# Mutating a nanobody against the peroxide-responsive repressor PerR

The surface this nanobody covers on PerR, the peroxide-responsive repressor from Peptoniphilus, is mostly helical, with neighboring strands and loops. It mixes aromatic rings with polar and charged side chains. All structures and binding changes described here come from computation on predicted interfaces, and none is measured.

Target sequence: MKNFEDILRKNNMKITKGRLALLEELNKSQVPMNTEEIFETADKDAIPSFTSLYRMLNELSDKGIIRKNLYSNGLFYYEFAGSEHRHYIVCSKCGKVSPIKECPISDFEKIAEEETGFKVIGHIVELKGLCPECQKA

Starting nanobody: EVQLVESGGGLVQPGRSLTLSCAASGFDVSINLMGWYRQAPGKQRELVAAILRKLTDIADSVKGRFTISRDNAKNSIYLQMNSLRPEDTALYYCAADTRSFRFLSYWGQGTQVTVSS

Here is the predicted structure of the unmutated complex.
């Protein structure tokens, strides 16, 4: 179990009910979540408005506590930055999400840094396909 | 390029209604955070209403009187302002956070709403 209070202290952030509730929602999830999904499941007493949630997501992302990624559906998805970096494949028919354990992109990131002089701070890889069940339907 | 164009402001008597419009270009309003802010003379800019997909927030000071809505076909958002009061007098801004890697807030020029006898 992650110690959310220590994470906030290490990043010079005040410990609030809203921030603890947000981190708990992300900790419970097996997949990245968008703002709407977090707001629907979070404790409404701790996170009473979606604009306060949106602000907290930006703050935690700016501090590097969570990762923020834009997916092809045009929505931002959030997950802990310290968790194992995973890629996902989504069934285009039924919506089933499966994690992909290995990140194949690390060498490409090094090449990009050498070619451009940029410091690469992240990437997004989104795969779409058909799950084994939908392939036979 | 992102553009936000407000319209619908004006001078109205207390108790009347106005509808503000914000036409957006350069991004899709249906998937981005959009909002109405206002700034009265000598005061800080404050959030009035916000919309993100199905989620809406309305500031407590205008709850029950103001409503935010979106028309995806026209790529526009609206602020319906009912039962206007002199305290609602302000310059009203449309604002957006787009889906870029950097959160860049975009603002319109503002449209003046004046509520006076």
């Amino acid at each position: 179990m992650k110690n959310f209070e220590d994470i906030l202290r290490k990043n010079n952030m005040k410990i609030t009910k809203g921030r603890l509730a947000l981190l708990e929602e992300l900790n419970k999830s097996q997949v990245p979540m968008n703002t709407e999904e977090i707001f629907e499941t979070a404790d409404k007493d701790a996170i009473p408005s979606f604009t306060s949630l949106y602000r907290m997501l930006n703050e935690l992302s700016d501090k590097g506590i969570i990762r923020k990624n834009l997916y092809s559906n045009g929505l931002f998805y959030y997950e802990f930055a310290g968790s194992e970096h995973r890629h996902y494949i989504v069934c285009s028919k039924c919506g089933k999400v499966s994690p992909i354990k290995e990140c194949p992109i690390s060498d490409f990131e090094k090449i990009a840094e050498e070619e451009t002089g940029f410091k690469v701070i992240g990437h997004i890889v989104e795969l779409k396909g058909l799950c084994p069940e939908c392939q036979k339907a | 390029e992102v553009q936000l164009v407000e319209s619908g402001g004006g001078l109205v008597q207390p108790g009347r209604s106005l509808t503000l419009s914000c036409a957006a270009s350069g991004f899709d309003v249906s998937i981005n955070l959009m909002g109405w802010y206002r700034q009265a003379p000598g005061k800080q800019r404050e959030l009035v209403a916000a919309i993100l997909r199905k989620l809406t927030d309305i500031a407590d000071s205008v709850k029950g009187r103001f409503t935010i809505s979106r028309d995806n076909a026209k790529n526009s958002i609206y602020l319906q302002m009912n039962s206007l009061r002199p305290e609602d007098t302000a310059l009203y801004y449309c604002a957006a956070d787009t889906r870029s890697f950097r959160f860049l807030s975009y603002w319109g020029q503002g449209t003046q709403v004046t509520v006076s006898s």

Residues are numbered sequentially along each chain, not by an antibody scheme. Every mutation is in the binder, and each trial is compared with the working design, the best so far.

## Trial 1: A50->G/D97->L

What happens with A50->G in CDR2 and D97->L in CDR3?

Result: The variant is predicted to bind far worse. Binder D97 originally rests against target Y54 and hydrogen-bonds to it, while A50 grazes target F50 and T51. No reliable binding pose emerges after the change. Leucine cannot make that hydrogen bond, a plausible cause, though glycine may also loosen CDR2.

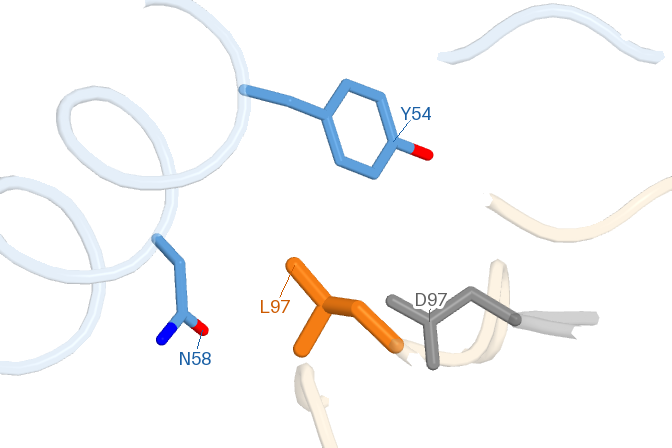
D97->L near target Y54 and N58, with the old side chain gray, the new one orange and target residues blue. These views use one predicted model apiece and draw its polar contacts as dashes; some don't hold up in repeat predictions, and the text doesn't count them.

## Trial 2: I51->L/R53->W

How does CDR2 respond to I51->L/R53->W?

Result: The pair underperforms in silico, and its placement is uncertain. Binder R53 normally forms a salt bridge with target E36 and touches target L75, whereas I51 has little contact. Tryptophan may be too bulky here, but the two effects cannot be separated.

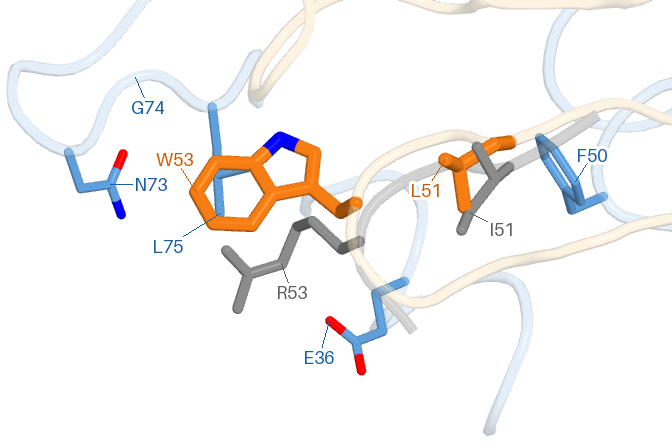
R53->W and I51->L with target E36, F50, N73, G74 and L75.

## Trial 3: D57->V/R99->L

What does D57->V/R99->L, trading two charges for hydrophobic groups, do?

Result: The calculation strongly disfavors it and finds no convincing pose. Binder D57, in CDR2, lies against target S49, F50 and T51, hydrogen-bonding to the backbone of the latter two and to the threonine side chain. Valine cannot reproduce this network. The CDR3 contacts of R99 with target L70 and F76 may matter too.

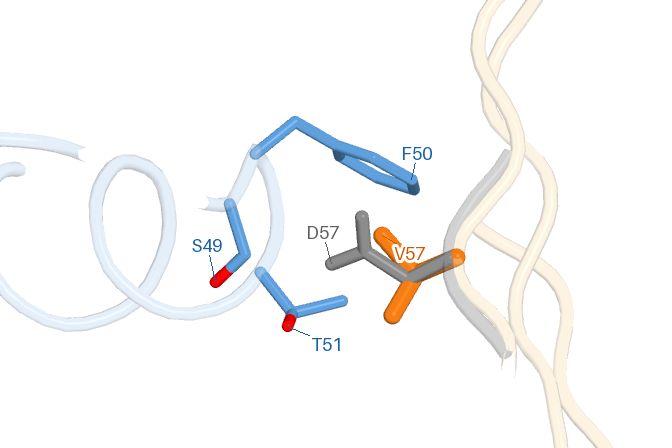
D57->V, laid onto the earlier design's pose, with target S49, F50 and T51.

## Trial 4: L55->V/F101->I

How do the smaller side chains of L55->V/F101->I fare?

Result: This is expected to be a much weaker binder, with no dependable pose. Binder L55, in CDR2, nestles against target E36, F39 and F50, while F101 in CDR3 has no consistent contact. Valine's shorter reach is therefore the likelier cause.

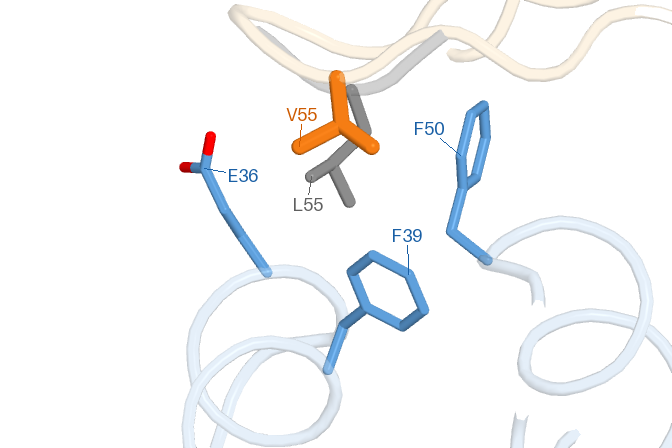
L55->V with target E36, F39 and F50.

## Trial 5: D57->P/F103->L

What follows from D57->P/F103->L?

Result: Predicted binding is far weaker, and the complex cannot be placed reliably. Proline lacks the hydrogen-bonding carboxylate of binder D57 and constrains the backbone. Shrinking F103, which meets target N58 and K68 from CDR3, could add to the loss.

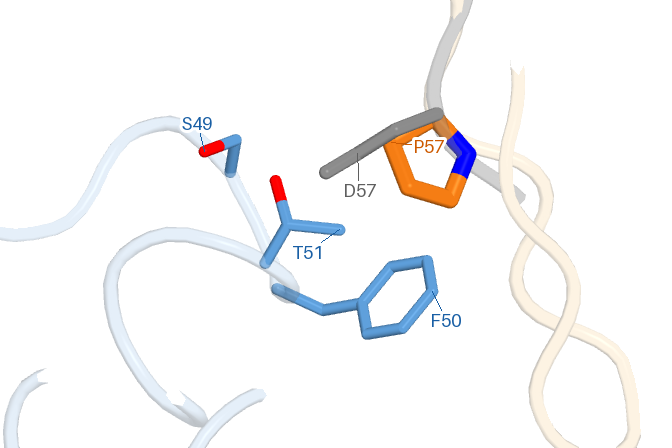
D57->P, overlaid on the earlier design's pose, with target S49, F50 and T51.

## Trial 6: L52->Y/F103->Q

What if L52->Y/F103->Q adds a ring to CDR2 and removes one from CDR3?

Result: Predicted binding is about the same, so the starting sequence remains the working design. Binder Y52 covers target T35, F50 and Y54, as leucine does. Binder Q103 leaves target N58 and K68 to touch and hydrogen-bond with target Y54, while binder I31 loses target G74. Gains and losses may cancel.

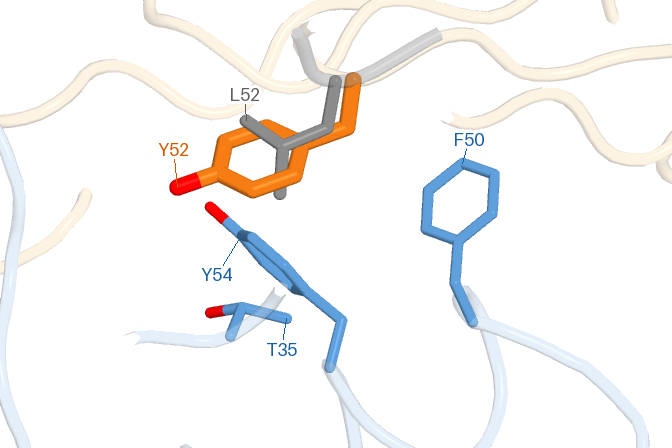
L52->Y with target T35, F50 and Y54.

## Trial 7: K54->R/S100->G

What happens with K54->R in CDR2 and S100->G in CDR3?

Result: The variant is predicted to bind more tightly and becomes the working design. Where lysine only brushes target E36, binder R54 forms salt bridges with both E36 and E40, probably helped by its broad guanidinium group. Binder position 100 exchanges a faint contact with target F76 for a backbone hydrogen bond to target K68. Either mutation could contribute.

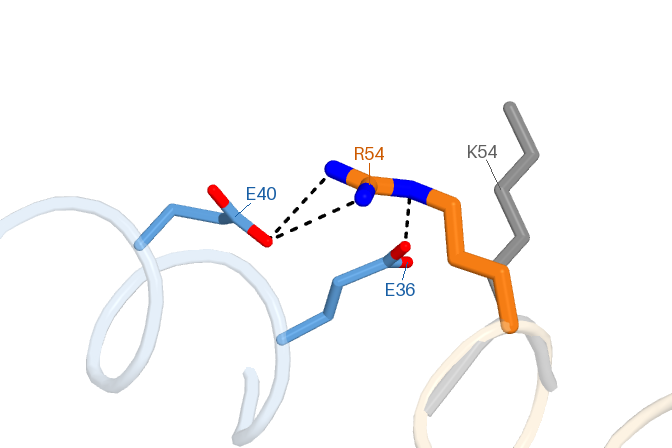
K54->R with target E36 and E40.

## Trial 8: L52->Y/R99->Y

How do two tyrosines, L52->Y/R99->Y, compare?

Result: They are disfavored by the calculation. Binder position 52 keeps its partners, and position 99 merely skims target F76 before and after, so local contacts do not explain this. Binder I31 does lose target G74 and L75, suggesting an indirect disturbance of CDR1.

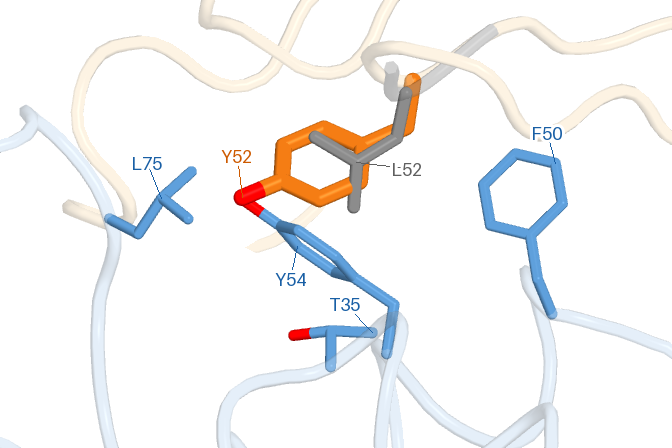
L52->Y with target T35, F50, Y54 and L75.

## Trial 9: R54->Y/R99->L

What comes of replacing two arginines through R54->Y/R99->L?

Result: The nanobody is predicted to bind much more weakly, with no clear pose. Tyrosine cannot replace the salt bridges from binder R54 to target E36 and E40. That probably matters more than the marginal contact of binder R99.

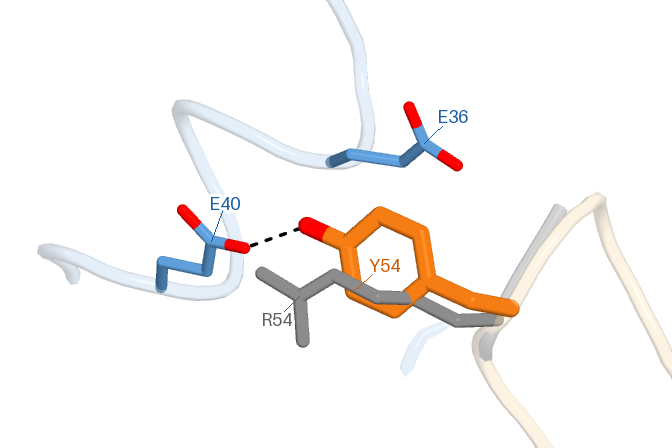
R54->Y with target E36 and E40.

## Trial 10: I51->E/D97->N

How does I51->E/D97->N affect the design?

Result: It underperforms badly in silico and yields no trustworthy pose. Asparagine resembles binder D97 in shape but may accept a weaker hydrogen bond from target Y54. Alternatively, a charge at binder position 51, which hardly reaches target F50, could disturb the nanobody's own packing.

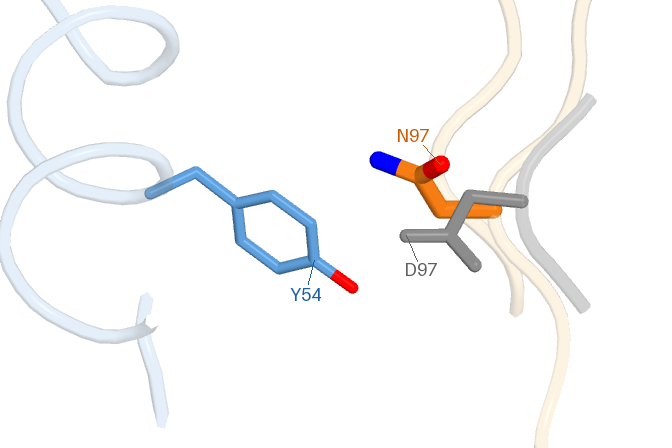
D97->N with target Y54.

## Trial 11: I31->T/R53->L

What do I31->T in CDR1 and R53->L in CDR2 do together?

Result: The pair is favored by the calculation and is carried forward. Binder T31 keeps target L75 but loses G74. Binder L53 gives up the salt bridge to target E36, yet lies against both E36 and L75. These contacts do not readily explain the gain.

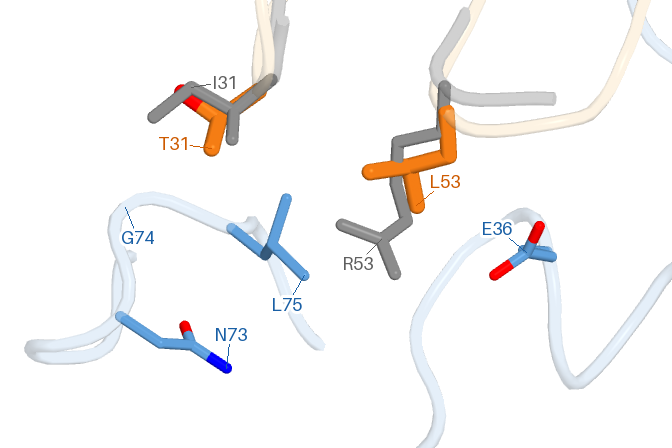
I31->T and R53->L with target E36, N73, G74 and L75.

## Trial 12: T56->I/T98->P

What is the effect of T56->I in CDR2 with T98->P in CDR3?

Result: This is expected to be a stronger binder, and both mutations join the working design. Binder position 56 still only grazes target F50, and position 98 loses its faint contact with target F76. Elsewhere, binder T31 gains target G74 and binder L55 gains target T35, so the loops may be settling differently.

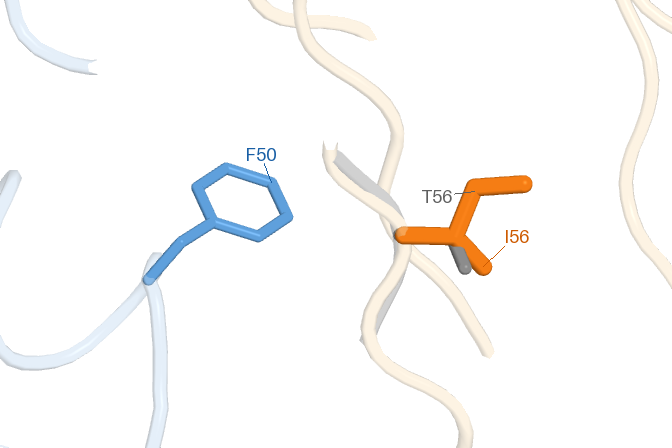
T56->I with target F50.

## Trial 13: D57->N/F103->P

How does D57->N/F103->P fare?

Result: It is predicted to bind far worse. Binder N57 retains the hydrogen bond to the target T51 side chain but loses both backbone bonds and contact with target S49. Binder F103 by now lies against target T51, Y54 and R55, whereas proline just brushes target N58. Both losses plausibly count.

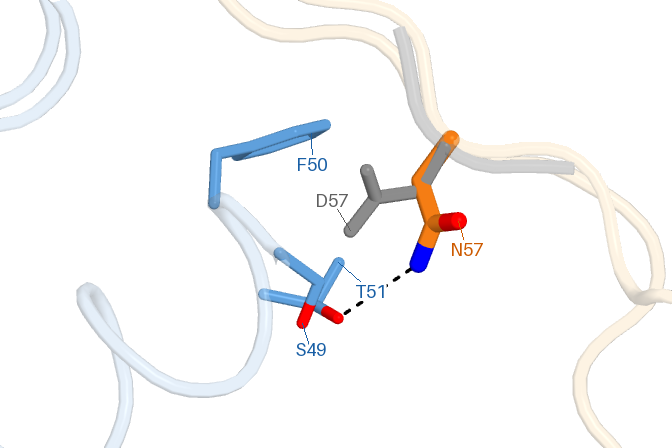
D57->N with target S49, F50 and T51.

## Trial 14: L53->R/F101->A

What happens when arginine returns in L53->R/F101->A?

Result: The calculation shows no clear preference, and the working design stands. Binder R53 restores the salt bridge to target E36 and still touches target L75. Binder position 101 stays at the fringe of target N58 and K68. This suggests that the salt bridge is optional.

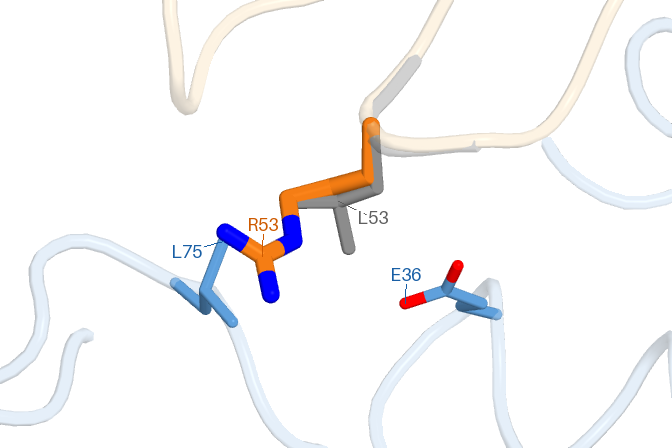
L53->R with target E36 and L75.

## Trial 15: L52->W/L55->V

How does CDR2 take L52->W/L55->V?

Result: The pair is heavily disfavored by the calculation, with no credible pose. Between them, the binder's two leucines cover target T35, E36, F39, F50 and Y54. Tryptophan may crowd this patch, while valine may leave a gap.

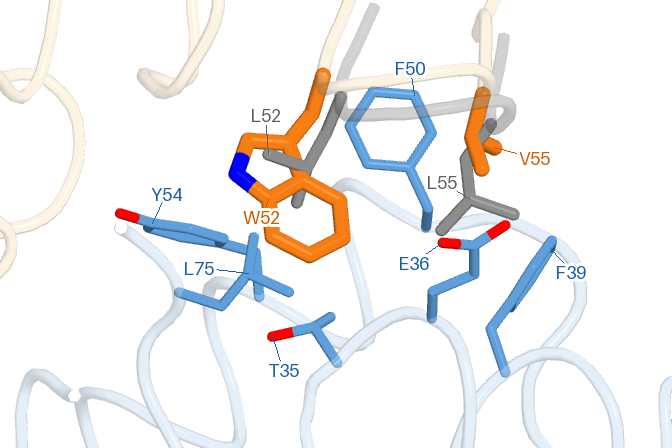
L52->W and L55->V with target T35, E36, F39, F50, Y54 and L75.

## Trial 16: R54->H/L55->F

What do the neighboring rings of R54->H/L55->F bring?

Result: A much weaker binder is expected, and its pose is unresolved. Binder R54 holds target E36 and E40 through salt bridges and adds a backbone hydrogen bond to E36. Histidine, shorter and mostly neutral, is unlikely to span both glutamates. Phenylalanine may also overfill the space binder L55 occupies.

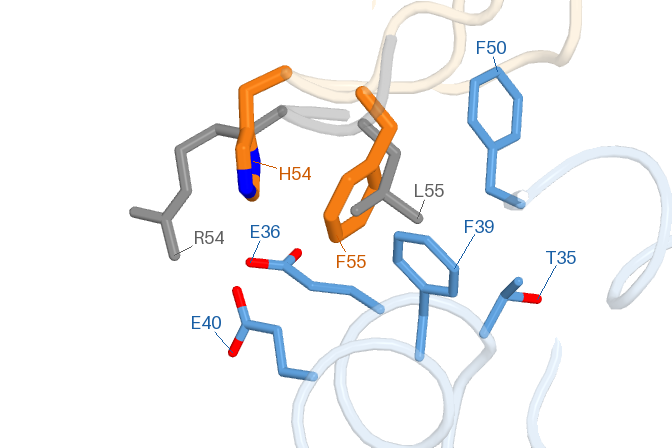
R54->H and L55->F with target T35, E36, F39, E40 and F50.

## The final design

The best design comes from trial 12, carries I31->T/R53->L/K54->R/T56->I/T98->P/S100->G, and is predicted to bind far better than the start, with a confidently modelled interface.

Final sequence: EVQLVESGGGLVQPGRSLTLSCAASGFDVSTNLMGWYRQAPGKQRELVAAILLRLIDIADSVKGRFTISRDNAKNSIYLQMNSLRPEDTALYYCAADPRGFRFLSYWGQGTQVTVSS

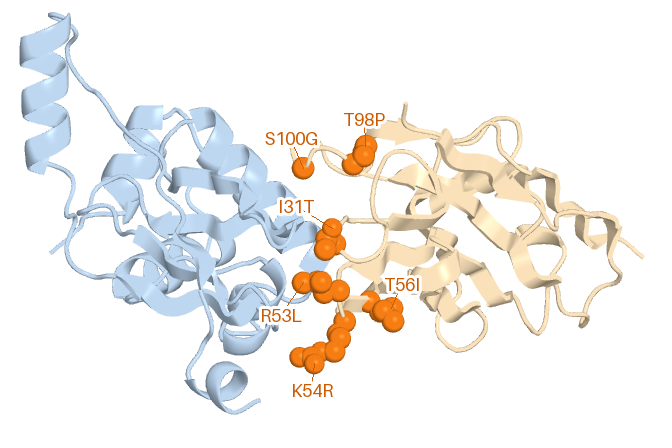
The whole final complex, with the target pale blue, the binder pale orange and side chains that differ from the start as orange spheres.

## What does this target want from a binder?

The predictions favor a hydrophobic center, with binder L33, A50, L52 and L55 around target F50 and nearby F39 and Y54. Leucine is the preferred size at binder position 55, while position 52 tolerates tyrosine in one of two pairings.

Around this center they favor specific polar partners: binder R54 for target E36 and E40, binder D57 for the backbone of target F50 and T51, binder D97 for target Y54, and the backbone of binder G100 for target K68. Binder F103 adds aromatic packing, T31 and L53 cover target L75, and I56 and P98 may help indirectly.

The calculation disfavors variants that replace either of those aspartates, remove the positive charge at binder position 54, resize L55, or put tryptophan at position 52 or 53. Because the mutations all come in pairs, each single-position preference remains an inference.